# Side-chain requirements of a minibinder against a RelE family toxin

The target was the RelE family toxin component of a toxin-antitoxin system from Bacillota, with the sequence: MKYQVIRTDTADALIREIVLYIAENFGNSVALKKLEELEKAILSLGDNPYIGTTPKYNILKRQGYLVLILEKDIVFYKINEEKKIVTIYAVVDYRQDYLSIIQGL

The starting design was a minibinder of 69 residues, with the sequence: MSLSERIVEIVSEYFGDDKEQVEEAIEEFEASGDESIESIERLLDRLKKINPTGVVGTLQTVLDLLKRQ

This is the structural model for those sequences.
Amino acid sequence: MKYQVIRTDTADALIREIVLYIAENFGNSVALKKLEELEKAILSLGDNPYIGTTPKYNILKRQGYLVLILEKDIVFYKINEEKKIVTIYAVVDYRQDYLSIIQGL
Amino acid sequence: MSLSERIVEIVSEYFGDDKEQVEEAIEEFEASGDESIESIERLLDRLKKINPTGVVGTLQTVLDLLKRQ
């Protein structure tokens, strides 16, 4: 059974920030490719949300986050197994100080 | 790849209870052949009324890219 994948407003904003940063520095064609890559990776969690792992910070693990680690980004999500819903809470560049970003959710 | 094709590809992976309504909106956009910012804004407004998960945010990002040109 597939899981429905939904995204918080914050996750949408963070994705947009990544894509617009790439557009500014590398052009719209590169940015659109990045958007497509992020979207495909996120939607793949609907097929199997257990392909991620636990975050490296124990406080995020205790809050129930899972992470999907991509080449330059980390996707933070949670699974509602009863409803078959995957909720995307954030997408961040792995080099950012993302602990503060995720804790402010 | 054309802008219309990129938009269709991105949103065609939508999965949810309102899939048929989203598909209808995308088909009408595609059939119009109109890739102007105004046409994409009309698509976005229609999708907001449907309230599809994730597609509105994606399309808003595409609009932001187009407007920075």

The site combined a helical face of the target with its N-terminal strand, Q4 to R7. On the helical face, I15, V19, L20, A31, L32 and L35 formed a hydrophobic patch, bordered by R16, E24, N28, E36 and E39. The binder's fourth helix laid T61 and L65 on this patch, while its first helix ran along the acidic edge formed by target E36 and E39. Two binder loop residues, F15 and T53, reached the target's N-terminal segment.

All structures and binding effects described here were predicted by a model, and none was measured in an experiment. Each variant carried one or two swaps and was compared with its parent, the best design up to that point.

## The hydrophobic patch

The first swap, T61I, altered a threonine in the binder's fourth helix that lay against target R16, V19 and L35. Predicted affinity rose, and the variant became the parent. Isoleucine kept those neighbors and also reached target I15. Exchanging a hydroxyl group for a larger hydrocarbon probably filled the patch better and avoided the cost of burying a polar group.

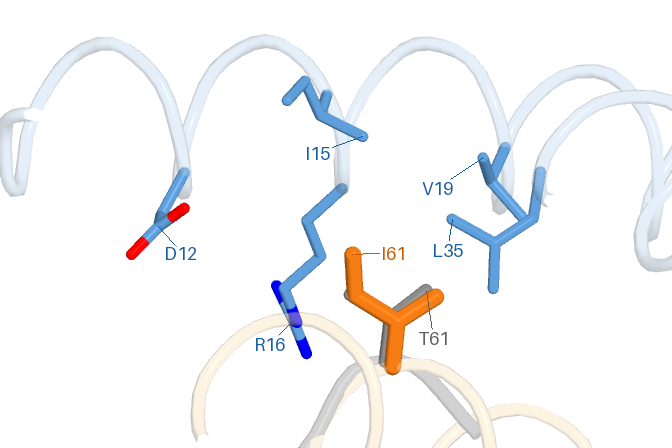
The T61I swap, with the old side chain in gray, the new one in orange, and target D12, I15, R16, V19 and L35 in blue. Dashes in these pictures mark polar contacts in a single prediction; the text counts only contacts that most of the models share.

One turn along the helix, L65W replaced a leucine that touched target V19, L20 and A31 and made a backbone hydrogen bond to N28. The swap was computed to be strongly unfavorable and was not kept. The model could no longer place the binder reliably, so no new contacts could be assigned. The indole ring may have been too bulky for the space that leucine occupied.

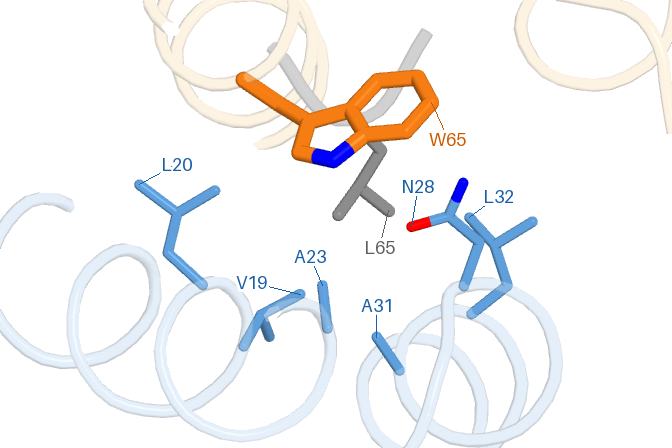
The L65W swap with target V19, L20, A23, N28, A31 and L32.

## The acidic edge and the N-terminal strand

R6Y/G57H changed two binder helices at once. R6, in the first, touched target L32 and formed a salt bridge with E36, while G57, in the fourth, only grazed target R7 and D12. The variant came out behind in the prediction and was set aside. Y6 rested against target E36 without the charge pairing, and H57 hydrogen-bonded to target R7 and the backbone of D12. Binder E9 gained a salt bridge to target K40, but binder I10 and T53 lost packing contacts. The losses plausibly outweighed the new bonds, although the effects of the two swaps could not be separated.

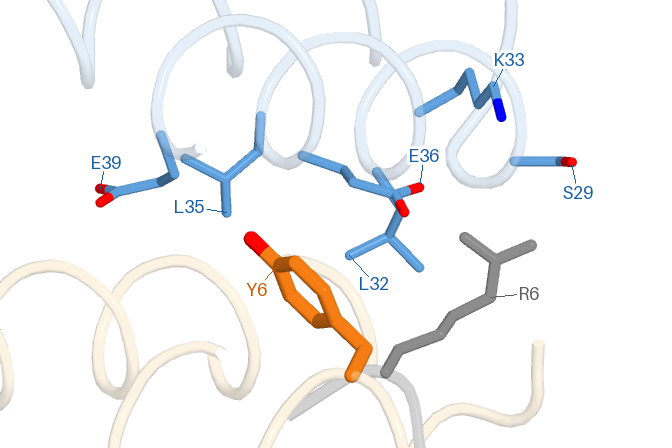
The R6Y swap with target L32, K33, L35, E36 and E39.

V11L/T53S combined a swap at a first-helix valine, which had no consistent contact with the target, with one at a loop threonine that leaned on target I6. The pair was computed to be favorable, and both swaps passed into the parent. L11 likewise made no lasting contact. S53 stayed against target I6 and hydrogen-bonded to the backbone of R7, while binder G54 gained a backbone hydrogen bond to the same arginine. Binder L65 lost contact with target L20. Closer pairing of the loop with the strand was a likely explanation, though this variant could not exclude a contribution from L11.

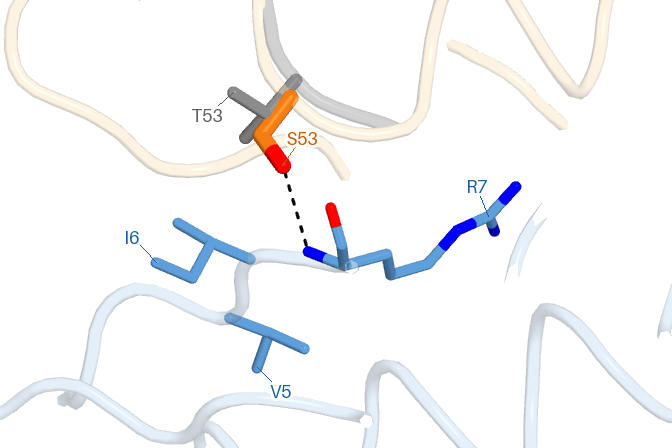
The T53S swap with target V5, I6 and R7.

E13Y replaced a glutamate in the loop after the binder's first helix, where it had touched target L43. Predicted affinity fell, and the parent was retained. Tyrosine contacted both K40 and L43 of the target, so the contacts alone did not explain the decline.

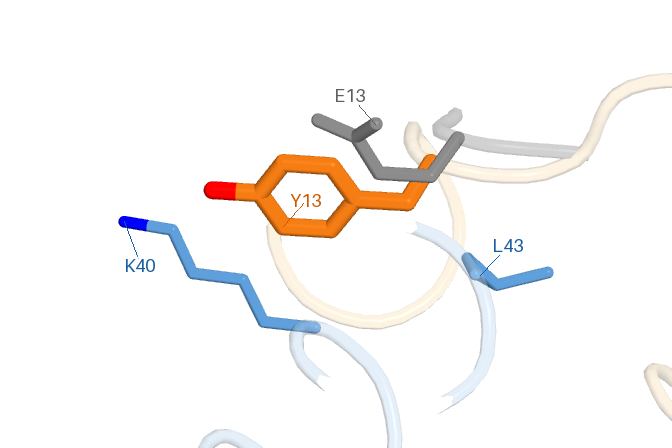
The E13Y swap with target K40 and L43.

## The fourth helix and its flanking loops

I61V/L65Q altered both binder residues at the center of the patch. I61 had contacted target I15, R16, V19 and L35, while L65 had contacted V19, A31 and L32 and bonded to N28 through its backbone. The variant came out far behind in the prediction and was discarded. The binder shifted on the target, leaving V61 against L20 and Q65 only skimming L20, A23, E24 and N28. Binder F15 also lost its contacts with target K2 and Y3. A shorter side chain and a more polar one probably weakened the hydrophobic anchor, but neither swap could be blamed alone.

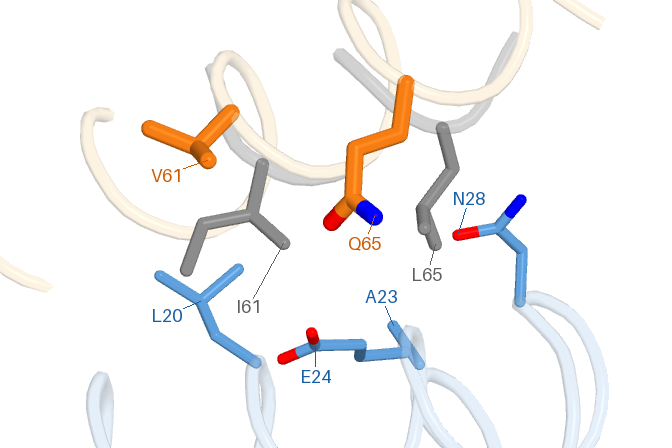
The I61V/L65Q swaps with target L20, A23, E24 and N28, with the old binder superimposed on the new pose.

S53T restored the original threonine while leaving binder L11 in place. The serine had touched target I6 and bonded to the backbone of R7. Predicted affinity fell, so serine stayed. Threonine made both of those contacts, and binder R68 gained a salt bridge to target E24, but the bond from binder G54 to target R7 disappeared. The extra methyl group may have disturbed the fit of the loop against the strand. This comparison supported a benefit from serine itself in the earlier double swap.

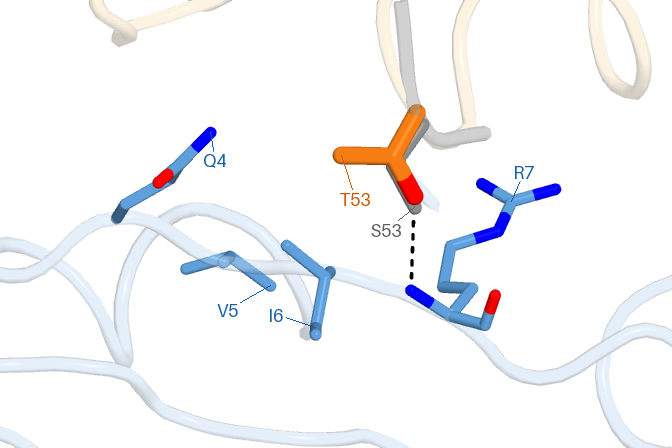
The S53T swap with target Q4, V5, I6 and R7.

In the fourth helix, T58N replaced a threonine that hydrogen-bonded to target R7 and E39 and sat against L35 and E39. The swap was computed to be unfavorable and was dropped. Asparagine kept both hydrogen bonds and the L35 contact but no longer packed against E39, and binder G54 again lost its bond to target R7. Threonine's compact, branched shape therefore seemed to matter in addition to its polarity.

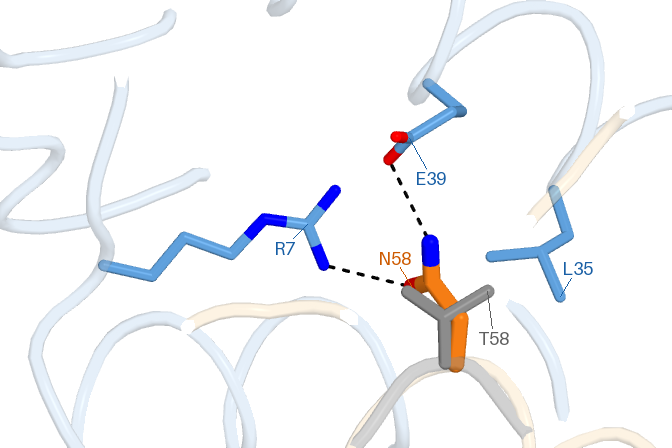
The T58N swap with target R7, L35 and E39.

R68E reversed a charge in the binder's C-terminal loop, where arginine had rested on target A23 and hydrogen-bonded to its backbone and to N28. Predicted affinity fell sharply, and arginine was retained. Glutamate made only a glancing contact with target N28. It was shorter and could not donate the same hydrogen bonds, and it may also have been repelled by nearby target E24.

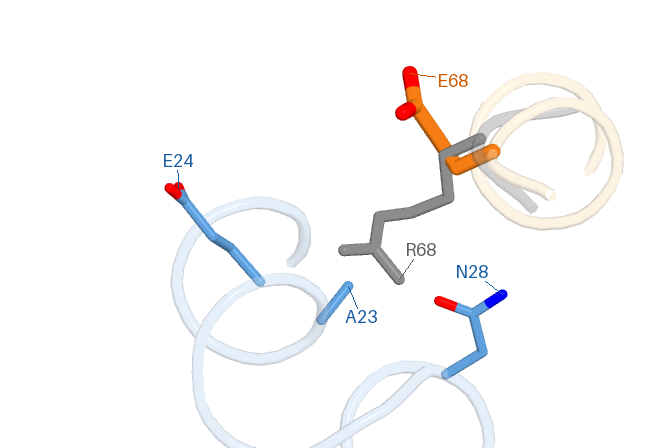
The R68E swap with target A23, E24 and N28.

L66H changed a fourth-helix leucine that only brushed target N28. The variant came out behind in the prediction and was not carried forward. Histidine made no persistent contact with the target, although binder R68 gained a salt bridge to target E24. The interface offered no clear explanation, but leucine may have helped to stabilize the binder's own fold.

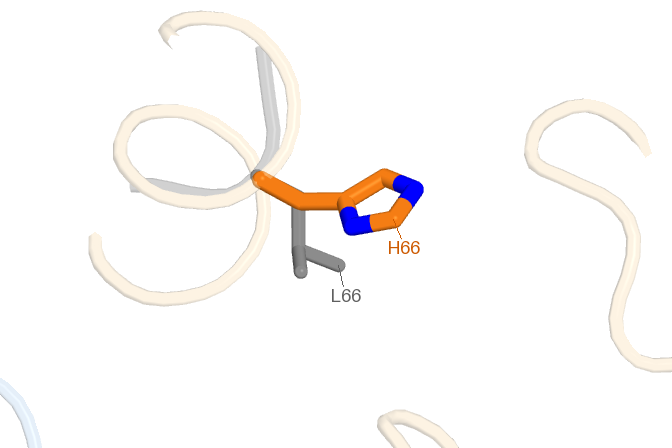
The L66H swap, with no target residue near enough to be drawn.

## Where the acidic edge meets the patch

I10M replaced an isoleucine in the binder's first helix that lay against target E36 and E39. The swap was computed to be strongly favorable, and this variant became the parent. Methionine remained against E36 but exchanged the E39 contact for one with target L35. Its longer, flexible side chain apparently reached past the acidic edge to the hydrophobic residue already contacted by binder T58 and I61.

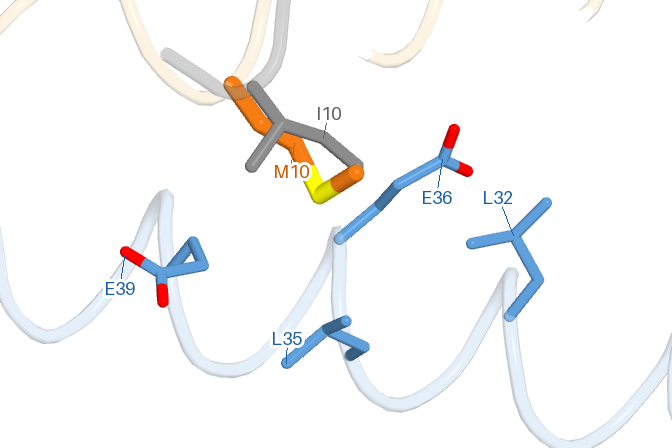
The I10M swap with target L32, L35, E36 and E39.

L65H exchanged the fourth-helix leucine that now touched target V19, N28, A31 and L32 and still bonded to N28 through its backbone. The variant came out far behind in the prediction, leaving the parent unchanged. As with tryptophan, no dependable binding arrangement emerged. Together with the glutamine-containing variant, these results suggested that the position needed an aliphatic side chain of about leucine's size.

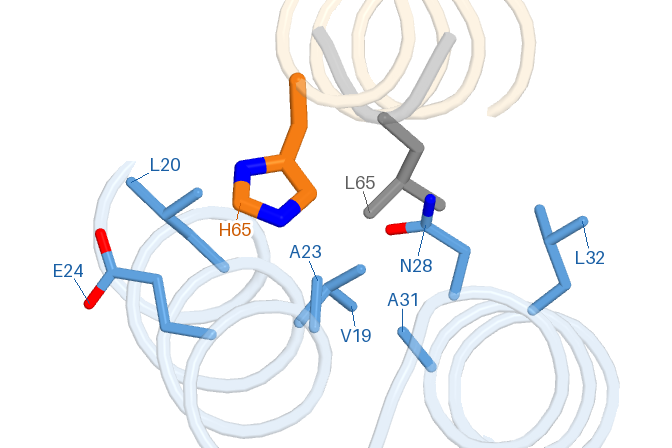
The L65H swap with target V19, L20, A23, E24, N28, A31 and L32.

R6D altered the first-helix arginine that touched target L32 and paired with E36. Predicted affinity fell steeply, and the swap was rejected. Aspartate placed a negative charge near target E36. Binder M10 also left target L35 for E39 and K40, and binder G54 lost its bond to target R7. Turning an attraction into a repulsion probably unsettled the first helix, consistent with the earlier decline when tyrosine removed the same salt bridge.

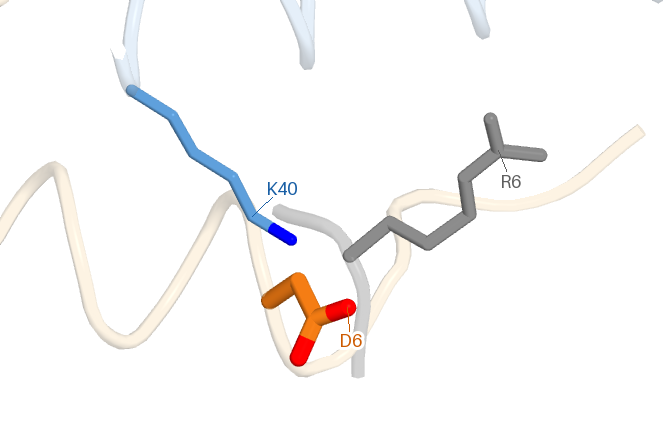
The R6D swap with target K40, with the old binder superimposed on the new pose.

M10Y put an aromatic ring in place of the binder methionine that contacted target L35 and E36. The swap was computed to be unfavorable, so methionine remained. Tyrosine lay against target L32 and E36 and hydrogen-bonded to the backbone of L32, but it missed L35, and the bond from binder G54 to target R7 was lost. Of the three residues tried here, methionine seemed best shaped to reach L35.

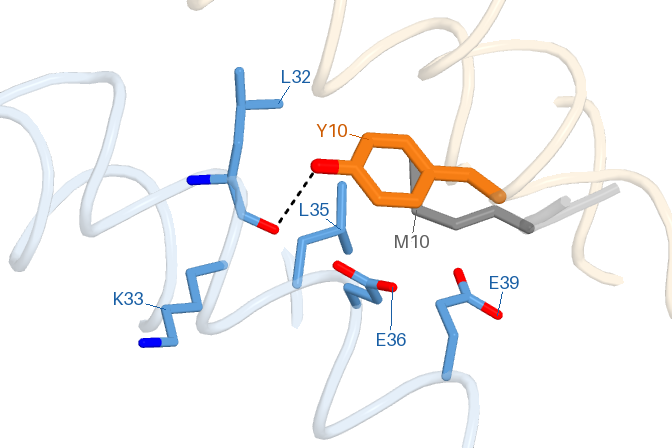
The M10Y swap with target L32, K33, L35, E36 and E39.

## From the patch to the strand

I61A shortened the fourth-helix side chain that contacted target I15, R16, V19 and L35. The variant came out far behind in the prediction and was not adopted. The binder moved, and alanine touched only target L20. Binder Y14 gained contacts with target R7 and L43, while binder F15 lost K2, Y3 and Q4. The similar displacement in I61V/L65Q supported the inference that bulk at position 61 helped to hold the binder in register.

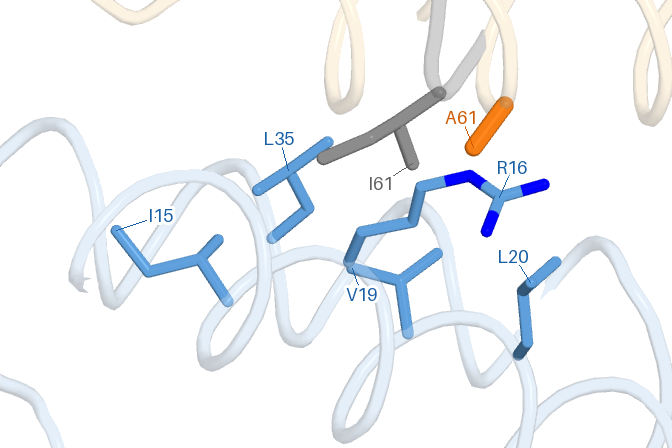
The I61A swap with target I15, R16, V19, L20 and L35.

S53W enlarged the binder loop residue that touched target I6 and bonded to the backbone of R7. The swap was computed to be strongly unfavorable, and serine was kept. Tryptophan still contacted I6 but lacked the hydrogen bond. Farther away, binder T58 and L65 lost their packing against target L35 and N28, respectively. The large ring probably held the loop off the strand and disturbed the adjoining helix.

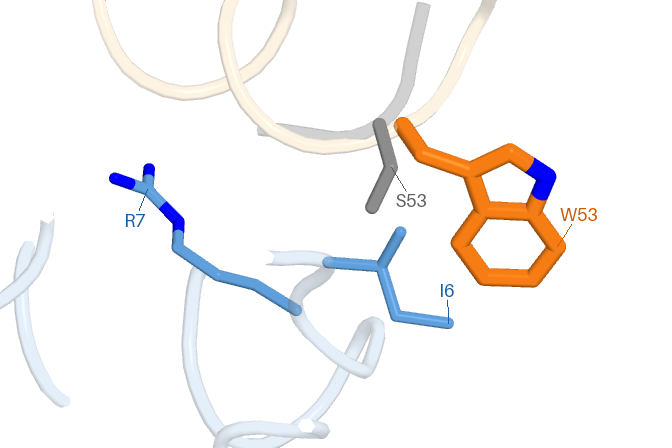
The S53W swap with target I6 and R7.

## The interface as a whole

The best design overall was I10M/V11L/T53S/T61I, with the sequence: MSLSERIVEMLSEYFGDDKEQVEEAIEEFEASGDESIESIERLLDRLKKINPSGVVGTLQIVLDLLKRQ

It came out far ahead of the starting design in the prediction, and its interface was modelled with confidence.

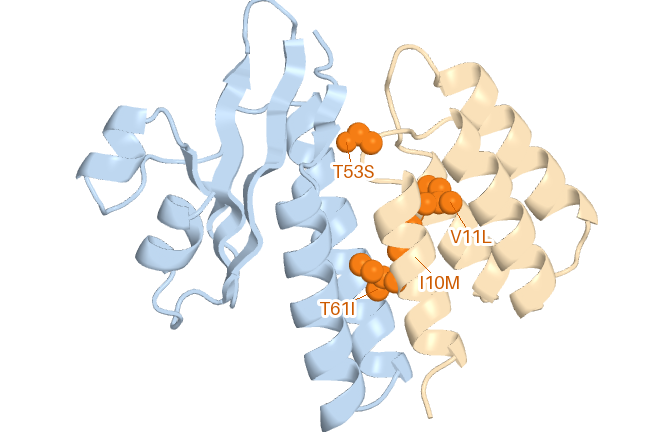
The final complex, with the target in pale blue, the binder in pale orange, and the side chains that differ from the start as orange spheres.

At the center of the site, the predictions favored nonaromatic hydrophobic side chains fitted to the target's patch: isoleucine at binder position 61 against I15, V19 and L35, leucine at 65 against V19, A31 and L32, and methionine at 10 reaching L35. Alanine at 61, tryptophan or histidine at 65, and tyrosine at 10 were all disfavored, as was the I61V/L65Q pair.

Around this center, the predictions favored arginine at binder positions 6 and 68, near target E36 and E24, and strongly disfavored an acidic residue at either. Threonine suited position 58, where it combined packing with hydrogen bonds to target R7 and E39. At position 53, serine was preferred to larger residues, probably because it let both S53 and G54 bond to target R7.

Binder F15, against the target's N-terminus, and binder D64, paired with target R16, also belonged to the interface but were never varied, and V11L was never tested alone. At the periphery, the predictions favored keeping binder E13 and L66 over the replacements tried. Across the site they argued against adding aromatic bulk, since every variant that introduced a ring came out behind its parent, even when the ring made new contacts.